Designing an antibody Fv against a four-helix bundle protein

The site on this four-helix bundle protein from Labilithrix luteola poses a mixed chemical problem. Two helical stretches and a loop present nonpolar side chains, acidic groups and exposed backbone close together. A binder must cover the nonpolar surface while giving any polar group it buries a partner in place of water.

Target sequence: MLIKELAPIAEAIGRHDADLARQLRRAMSSVPLNVSEGAAQRGARRNSHYSIALGSAREALSALRTAAAWGYVPEPSADIIDRFDKVTATLYVIAQR

Starting Fv: VH: EVQLQQSGPELVKPGASVKMSCKASGYTSSKDQVNWVKQSHGKSLEWIGRILLRNLKVFYNQKFKGKATLTVDKSSRTAHMELRSLTSADSALYFCVRNSESSPDLKEYWGQGTTVTVSS VL: DILLTQSPAILSVSPGERVSFSCRASQSVTDYLHWYQQRTNGSPRLVIKYASKLASGIPSRFSGSGSGTDFTLSINSVESEDIADYYCQQNLAPPYTFGGGTKLEIK

In silico complex, binder last:
Amino acid sequence: MLIKELAPIAEAIGRHDADLARQLRRAMSSVPLNVSEGAAQRGARRNSHYSIALGSAREALSALRTAAAWGYVPEPSADIIDRFDKVTATLYVIAQR
Amino acid sequence: EVQLQQSGPELVKPGASVKMSCKASGYTSSKDQVNWVKQSHGKSLEWIGRILLRNLKVFYNQKFKGKATLTVDKSSRTAHMELRSLTSADSALYFCVRNSESSPDLKEYWGQGTTVTVSS
Amino acid sequence: DILLTQSPAILSVSPGERVSFSCRASQSVTDYLHWYQQRTNGSPRLVIKYASKLASGIPSRFSGSGSGTDFTLSINSVESEDIADYYCQQNLAPPYTFGGGTKLEIK
Repeated sequence: MLIKELAPIAEAIGRHDADLARQLRRAMSSVPLNVSEGAAQRGARRNSHYSIALGSAREALSALRTAAAWGYVPEPSADIIDRFDKVTATLYVIAQR
Repeated sequence: EVQLQQSGPELVKPGASVKMSCKASGYTSSKDQVNWVKQSHGKSLEWIGRILLRNLKVFYNQKFKGKATLTVDKSSRTAHMELRSLTSADSALYFCVRNSESSPDLKEYWGQGTTVTVSS
Repeated sequence: DILLTQSPAILSVSPGERVSFSCRASQSVTDYLHWYQQRTNGSPRLVIKYASKLASGIPSRFSGSGSGTDFTLSINSVESEDIADYYCQQNLAPPYTFGGGTKLEIK
């Protein structure tokens, strides 16, 4: 859901900085993949995957803010930031179990 | 609070160039950006490009690349747009738009517009 | 380019009626969709930002809704001062684009 909505932003970034766009896309894809992998695991492996998902979500938001600082895209909207905050808060709690 | 004053109307011949200005008064920030918008026949609005005051980087609509050149004179708080190789298709009303920072209350100020008429 | 399609081209209503303006994007713009009012001989004025947020100085009878591709501007009780052209605009991805506009008339 969030990945699909951010695709136009990643494309816009890519017109100016292909590496930053790739970083954003990779980080966004990593979130659901690691959540899915963590759901299939137990113990330390489970927590490791959820921790990777959390770090990836934080990395994606950082890439967006970096792109905005360079002027490639507008600053992330309050809604986009809130959605990232909710994802990271959920992953933080899950990763600590 | 910002006010934008644009330069007066231009009547020009085909093939010529025109440079219009957009002067800011009131409280402004180096984090602002200036956008330019073309309005044809009082209807169709087209984004031309934007210039960031922080680093003077310019982002053009590809349609206007080579047609428009955006600059800023920070000392006079004046943004400029030059249009070159004018044709009748360039006859329009041109607005400058200043966005006052990326705050939660994103504020936006529009100039009154500069009319360009290309006569043959 | 992200195409914005506004409908209808003209809205003709009586004072006090509720009106709605439609804007559809050719691909998702998230909430990066803004609404402008332009009165005759005036400059465009921002009325709704980020799909649903009322711009500074705009009367509360204006509201916006939608996200992604389908957006609506509403005026819950039209006043004569609301006669204008209304445009949607996206700034998610360059080139930033405007819709073709909807003219509001009073009967």

HC and LC denote the antibody's heavy and light chains, each numbered sequentially; residues without either label belong to the target. All structures and binding effects here are computed, not measured. Each step alters the incumbent, the best design so far, and is compared with it.

Step 1. Isoleucine goes in place of LC Thr30, a CDR-L1 residue that rests against Glu5. Computed binding goes up, and the variant becomes the incumbent. Ile30 keeps the Glu5 contact and also reaches Ile80, so the gain probably comes from a larger, nonpolar side chain meeting a hydrophobic partner.

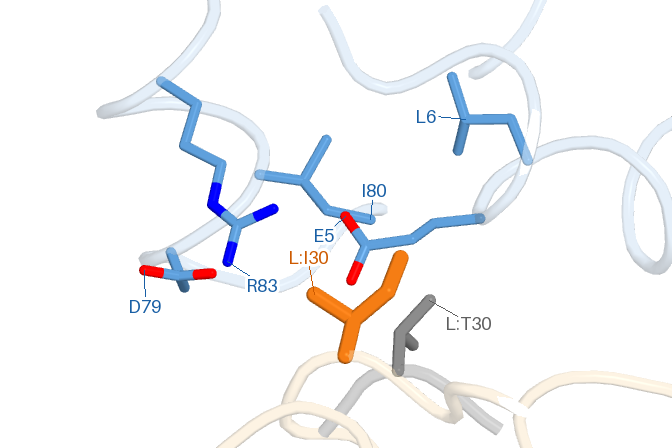
Isoleucine in place of LC Thr30 near Glu5 and Ile80, with the old side chain gray, the new one orange and target residues blue. Throughout, dashed lines are the polar contacts of just the one model drawn; some don't hold up in repeat predictions, and the text doesn't count them.

Step 2. Four changes come together: arginine in place of HC Glu101, tyrosine in place of LC Asp31, tryptophan in place of LC Tyr32 and leucine in place of LC Asn91. Glu101 grazes Glu75, and Asn91 grazes Pro74. Asp31 hydrogen-bonds to Ser77 and lies against Asp79, while Tyr32 packs against Pro74, Ser77 and Ile80 and hydrogen-bonds to the backbone of Glu75 and Ser77. Predicted affinity decreases sharply, and the incumbent stays. No reliable pose emerges. Two adjacent, enlarged rings may crowd the loop, but no single change can be blamed.

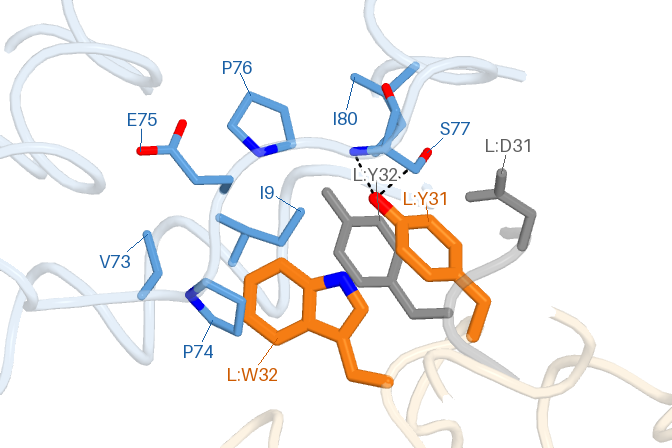
Tryptophan in place of LC Tyr32 and tyrosine in place of LC Asp31, beside Pro74, Glu75, Ser77 and Ile80.

Step 3. Glutamine is tried in place of LC Tyr32, the residue lying across Pro74, Ser77 and Ile80. The change is predicted to weaken binding and is dropped. Gln32 hydrogen-bonds to Ser77 but loses the ring's packing and the bond to the Glu75 backbone, although LC Tyr96 now touches Pro74. A flexible amide seems a poor substitute for a broad aromatic surface.

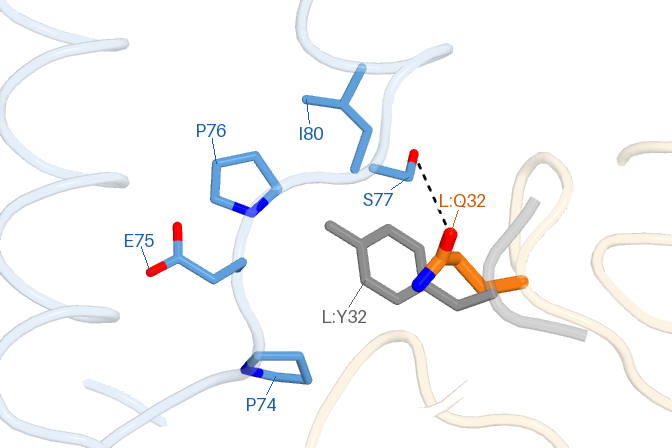
Glutamine in place of LC Tyr32, with Pro74, Glu75, Ser77 and Ile80.

Step 4. Alanine stands in place of HC Ser102, which only brushes Glu75 from CDR-H3. Predicted binding is unchanged, so the incumbent remains. Ala102 makes no lasting contact, suggesting that the serine hydroxyl contributes little.

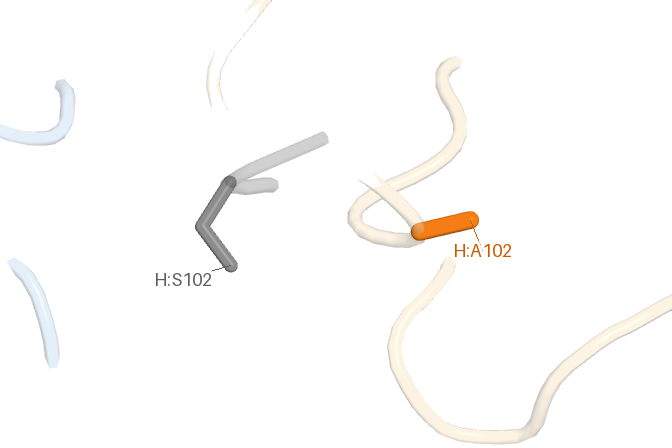
Alanine in place of HC Ser102, with the old binder laid onto the new pose and no target residue close enough to draw.

Step 5. Phenylalanine in place of LC Tyr32 removes just the hydroxyl from a residue that packs on the target and bonds to the Glu75 and Ser77 backbone. Computed binding goes down, and tyrosine is retained. Phe32 still covers Pro74 and Ile80, but the hydrogen bonds vanish, and LC Ile30 shifts from Glu5 and Ile80 to Pro8. Read with step 3, this suggests that the position needs both ring and hydroxyl.

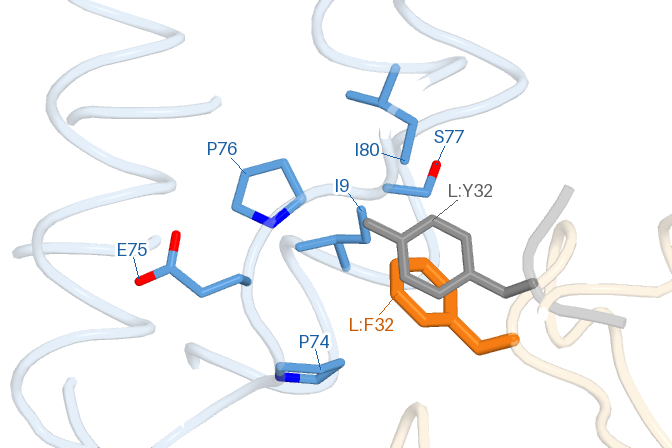
Phenylalanine in place of LC Tyr32, near Pro74, Glu75, Ser77 and Ile80.

Step 6. This step puts lysine in place of HC Arg50, isoleucine in place of HC Phe59 and asparagine in place of LC Asp31. Arg50 hydrogen-bonds to the Gly71 backbone, Phe59 lies against His16, Gly71 and Tyr72, and Asp31 bonds to Ser77. Predicted binding is greatly reduced, and the set is discarded. The complex has no dependable pose. Lysine has fewer hydrogen-bond donors than arginine and isoleucine lacks a flat face, but their effects cannot be separated from that of Asn31.

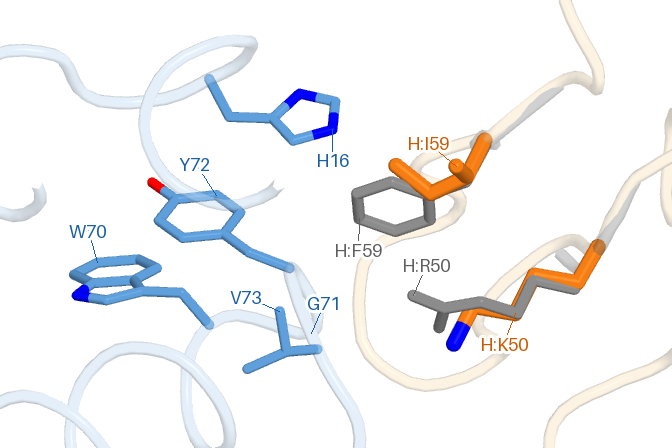
Isoleucine in place of HC Phe59 and lysine in place of HC Arg50, laid onto the earlier pose near His16, Gly71 and Tyr72.

Step 7. Asparagine in place of LC Asp31 is now tested alone. The aspartate bonds to Ser77 but sits close to the like-charged Asp79. Predicted affinity falls steeply, and Asp31 stays. Again no trustworthy pose is found, so this change could by itself account for step 6. Relieving the apparent repulsion might have seemed helpful; perhaps the carboxylate is a better acceptor for Ser77, though the contacts do not explain so large a loss.

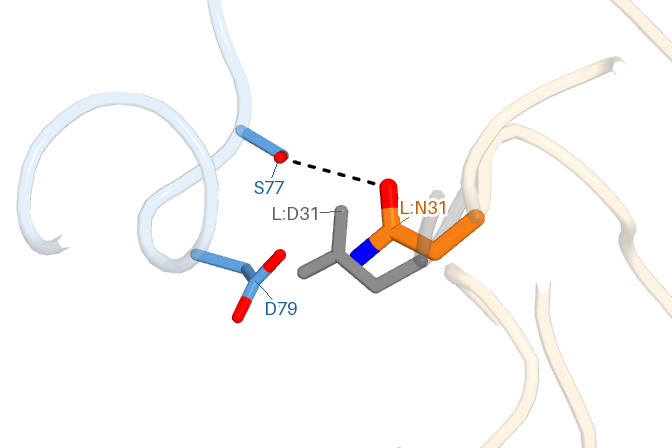
Asparagine in place of LC Asp31, beside Ser77 and Asp79.

Step 8. Lysine goes in place of LC Asn91, a CDR-L3 residue in faint contact with Pro74. Computed binding holds level, and the change is not adopted. Lys91 touches Pro74 just as lightly and finds no acidic partner on the target, which may be why its charge makes little difference.

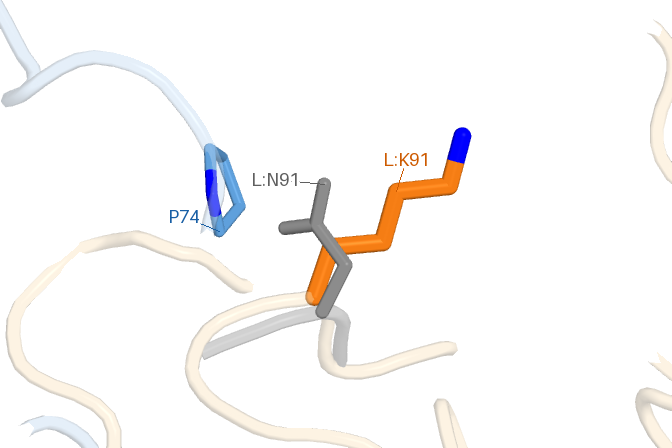
Lysine in place of LC Asn91, next to Pro74.

Step 9. The changes are glutamate in place of HC Arg50, tryptophan in place of LC Ser28 and serine in place of LC Tyr50. The old residues respectively bond to the Gly71 backbone, bond to Glu5 and pack against Ser77. Together they are predicted to weaken binding severely, and none is kept. The pose becomes uncertain. Glutamate cannot donate a hydrogen bond to a backbone carbonyl, tryptophan is bulky and serine offers little packing surface, so any of them could contribute.

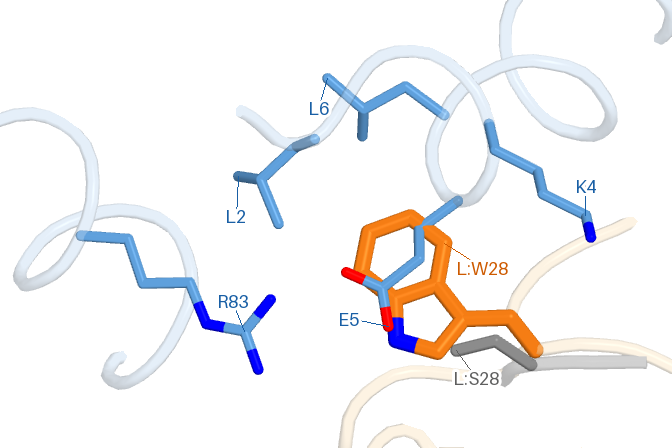
Tryptophan in place of LC Ser28, laid onto the earlier pose near Lys4, Glu5 and Arg83.

Step 10. Four rings are introduced: histidine in place of HC Leu52, tryptophan in place of HC Phe59, tyrosine in place of LC Ile30 and phenylalanine in place of LC Leu92. Leu52 skims Trp70 and Gly71, and Phe59 covers His16, Gly71 and Tyr72. Ile30 meets Glu5 and Ile80, and Leu92 meets Pro8 and Ile9. Computed binding goes far down, leaving the incumbent in place. No convincing pose results. Crowding of already fitted surfaces is plausible, though no change is isolated.

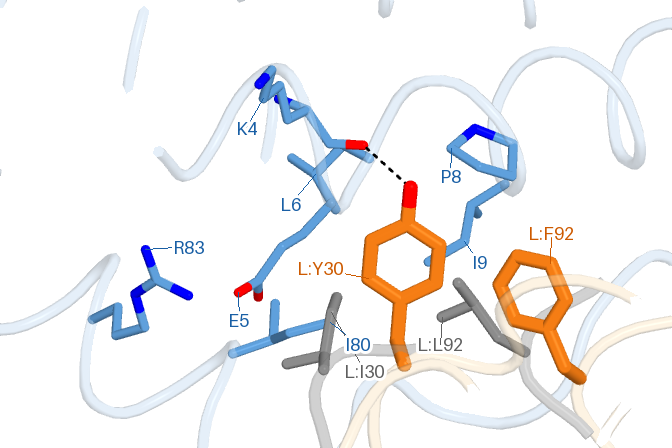
Tyrosine in place of LC Ile30 and phenylalanine in place of LC Leu92, near Glu5, Pro8, Ile9 and Ile80.

Step 11. Tyrosine is put in place of HC Arg54, which hydrogen-bonds from CDR-H2 to the Ala69 backbone. Predicted affinity is about the same, and arginine stays. Tyr54 also bonds to that backbone, suggesting that the hydrogen bond can be supplied without a positive charge.

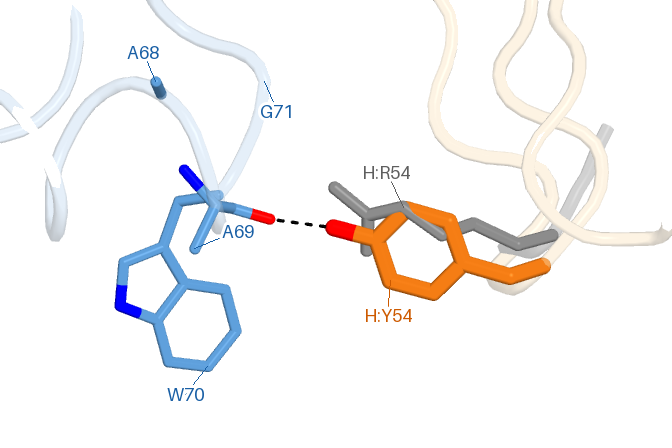
Tyrosine in place of HC Arg54, beside Ala68, Ala69, Trp70 and Gly71.

Step 12. Arginine is tried in place of HC Ser102, at the fringe of Glu75. Predicted binding is essentially unchanged, and the incumbent stands. Arg102 does pack against Glu75 and forms a salt bridge with it. The costs of shedding water and ordering a long side chain may cancel the attraction.

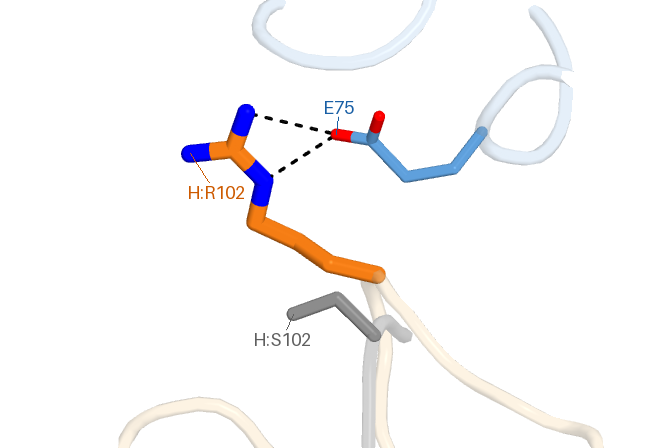
Arginine in place of HC Ser102, with Glu75.

Step 13. Glutamate in place of HC Ser102 brings the opposite charge to the same slight contact with Glu75. Computed binding hardly moves, so serine remains. Glu102 has no persistent target contact. With alanine, arginine and glutamate all tolerated, this position probably faces mostly solvent.

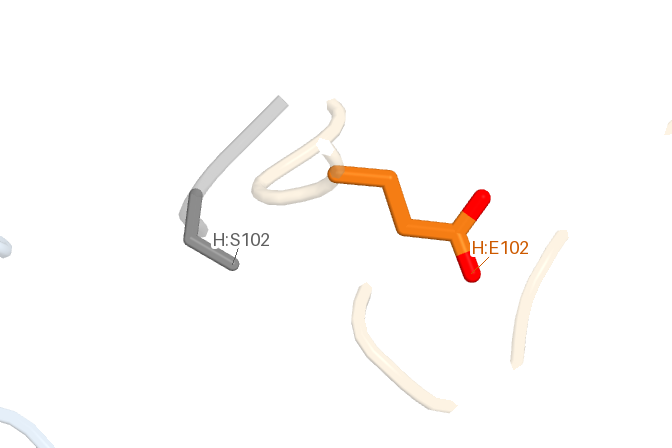
Glutamate in place of HC Ser102, with the old binder laid onto the new pose and no target residue within drawing range.

Step 14. Isoleucine goes in place of HC Asn99, a CDR-H3 residue with no steady hold on the target. Predicted affinity increases, and this design becomes the incumbent. Ile99 makes no lasting target contact either, but HC Glu101 now packs against Glu75. The effect is presumably indirect, perhaps through the shape of CDR-H3.

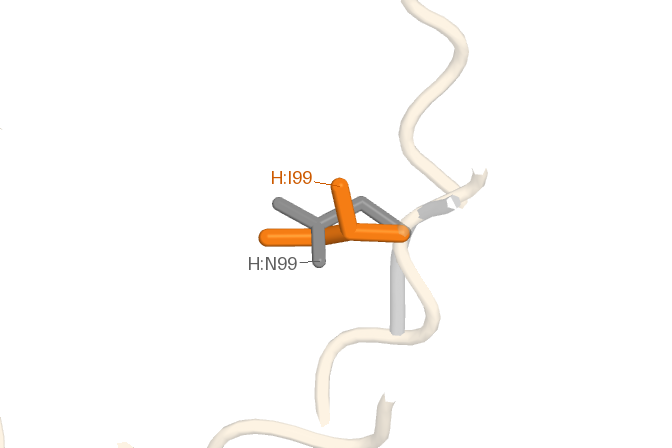
Isoleucine in place of HC Asn99, with no target residue close enough to draw.

Step 15. This variant has leucine in place of HC Ser100, glutamine in place of HC Glu101 and leucine in place of LC Pro94. Ser100 has no steady target contact, Glu101 packs against Pro74 and Glu75 and bonds to the Glu75 backbone, and Pro94 touches Ala12. Predicted binding is improved, and all three changes are carried forward. Leu100 stays clear of the target, Gln101 only grazes Glu75, and the Leu94 backbone hydrogen-bonds to Arg15. LC Ile30 trades Glu5 for Pro8. Removing a negative charge near Glu75 may help, but the credit belongs to the set.

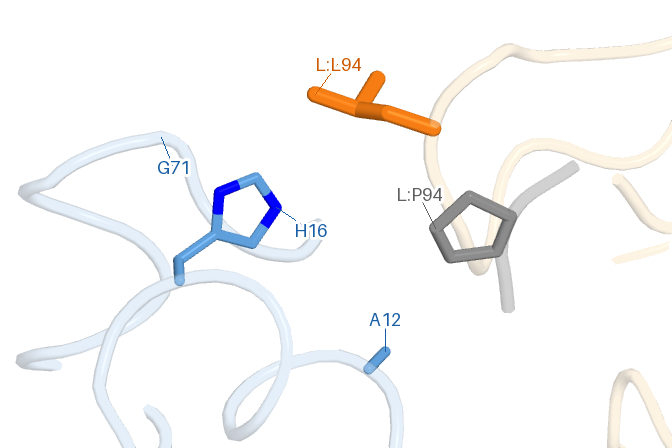
Leucine in place of LC Pro94, near Ala12, His16 and Gly71.

Step 16. The changes are threonine in place of HC Gln33, arginine in place of HC Pro104, methionine in place of LC Asn91 and leucine in place of LC Tyr96. Pro104 packs against Ser77, Ala78 and Ile81, Asn91 brushes Pro74, and the other two lack steady target contacts. The combination is predicted to strengthen binding and becomes the incumbent. Met91 still only brushes Pro74, and the other new residues hold no lasting contact. However, HC Gln101 now packs against Pro74 and bonds to the Glu75 backbone, and HC Ser103 bonds to the Pro76 backbone. CDR-H3 may settle better against the target loop, though which change allows this is unresolved.

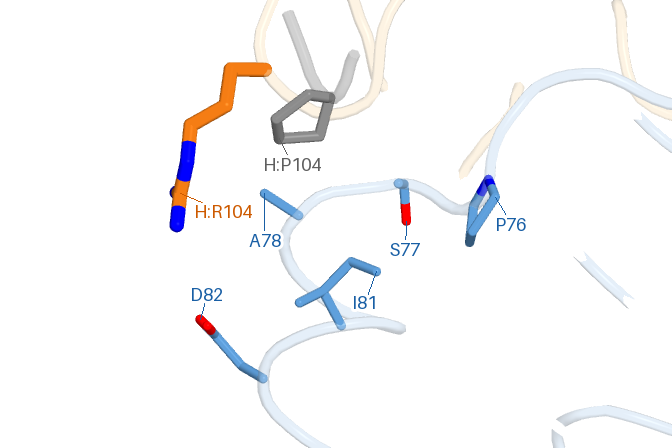
Arginine in place of HC Pro104, near Ser77, Ala78, Ile81 and Asp82.

The design from step 16 is the best overall, with a confidently modelled interface and predicted binding far stronger than at the start.

Final Fv: VH: EVQLQQSGPELVKPGASVKMSCKASGYTSSKDTVNWVKQSHGKSLEWIGRILLRNLKVFYNQKFKGKATLTVDKSSRTAHMELRSLTSADSALYFCVRILQSSRDLKEYWGQGTTVTVSS VL: DILLTQSPAILSVSPGERVSFSCRASQSVIDYLHWYQQRTNGSPRLVIKYASKLASGIPSRFSGSGSGTDFTLSINSVESEDIADYYCQQMLALPLTFGGGTKLEIK

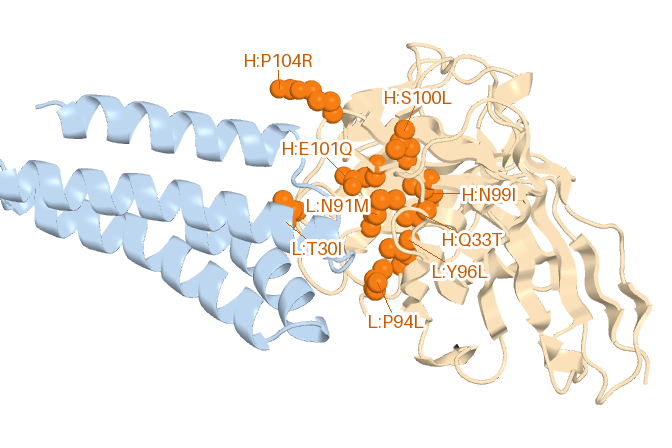
The whole final complex, with the target pale blue, the binder pale orange and side chains that differ from the start as orange spheres.

For this target, the predictions favor a binder that pairs compact hydrophobic packing with hydrogen bonds to exposed backbone. The clearest preferences lie in CDR-L1: isoleucine at LC 30 for the Pro8, Ile9 and Ile80 patch, aspartate at LC 31 for Ser77, and tyrosine at LC 32 to cover Pro74 and Ile80 while bonding to the loop. In the final model, LC Leu92 adds packing on Pro8 and Ile9, LC Tyr50 rests on Ser77, the LC Leu94 backbone bonds to Arg15, and LC Lys53 forms a salt bridge with Asp79.

On the heavy chain, the favored design has hydrogen-bond donors at HC 50 and HC 54 for the backbone of Gly71 and Ala69, and an aromatic ring at HC 59 against His16 and Tyr72. Arginine or tyrosine serves at HC 54; HC Arg50 and Phe59 are never varied alone. Isoleucine at HC 99 appears to help indirectly, while the polar HC Gln101 and Ser103 engage the target loop's backbone.

The predictions argue against replacing LC Asp31 with its amide, stripping LC Tyr32 of its ring or hydroxyl, or enlarging several fitted residues at once. Adding charge at HC 102 or LC 91 brings no computed gain, even where a salt bridge forms.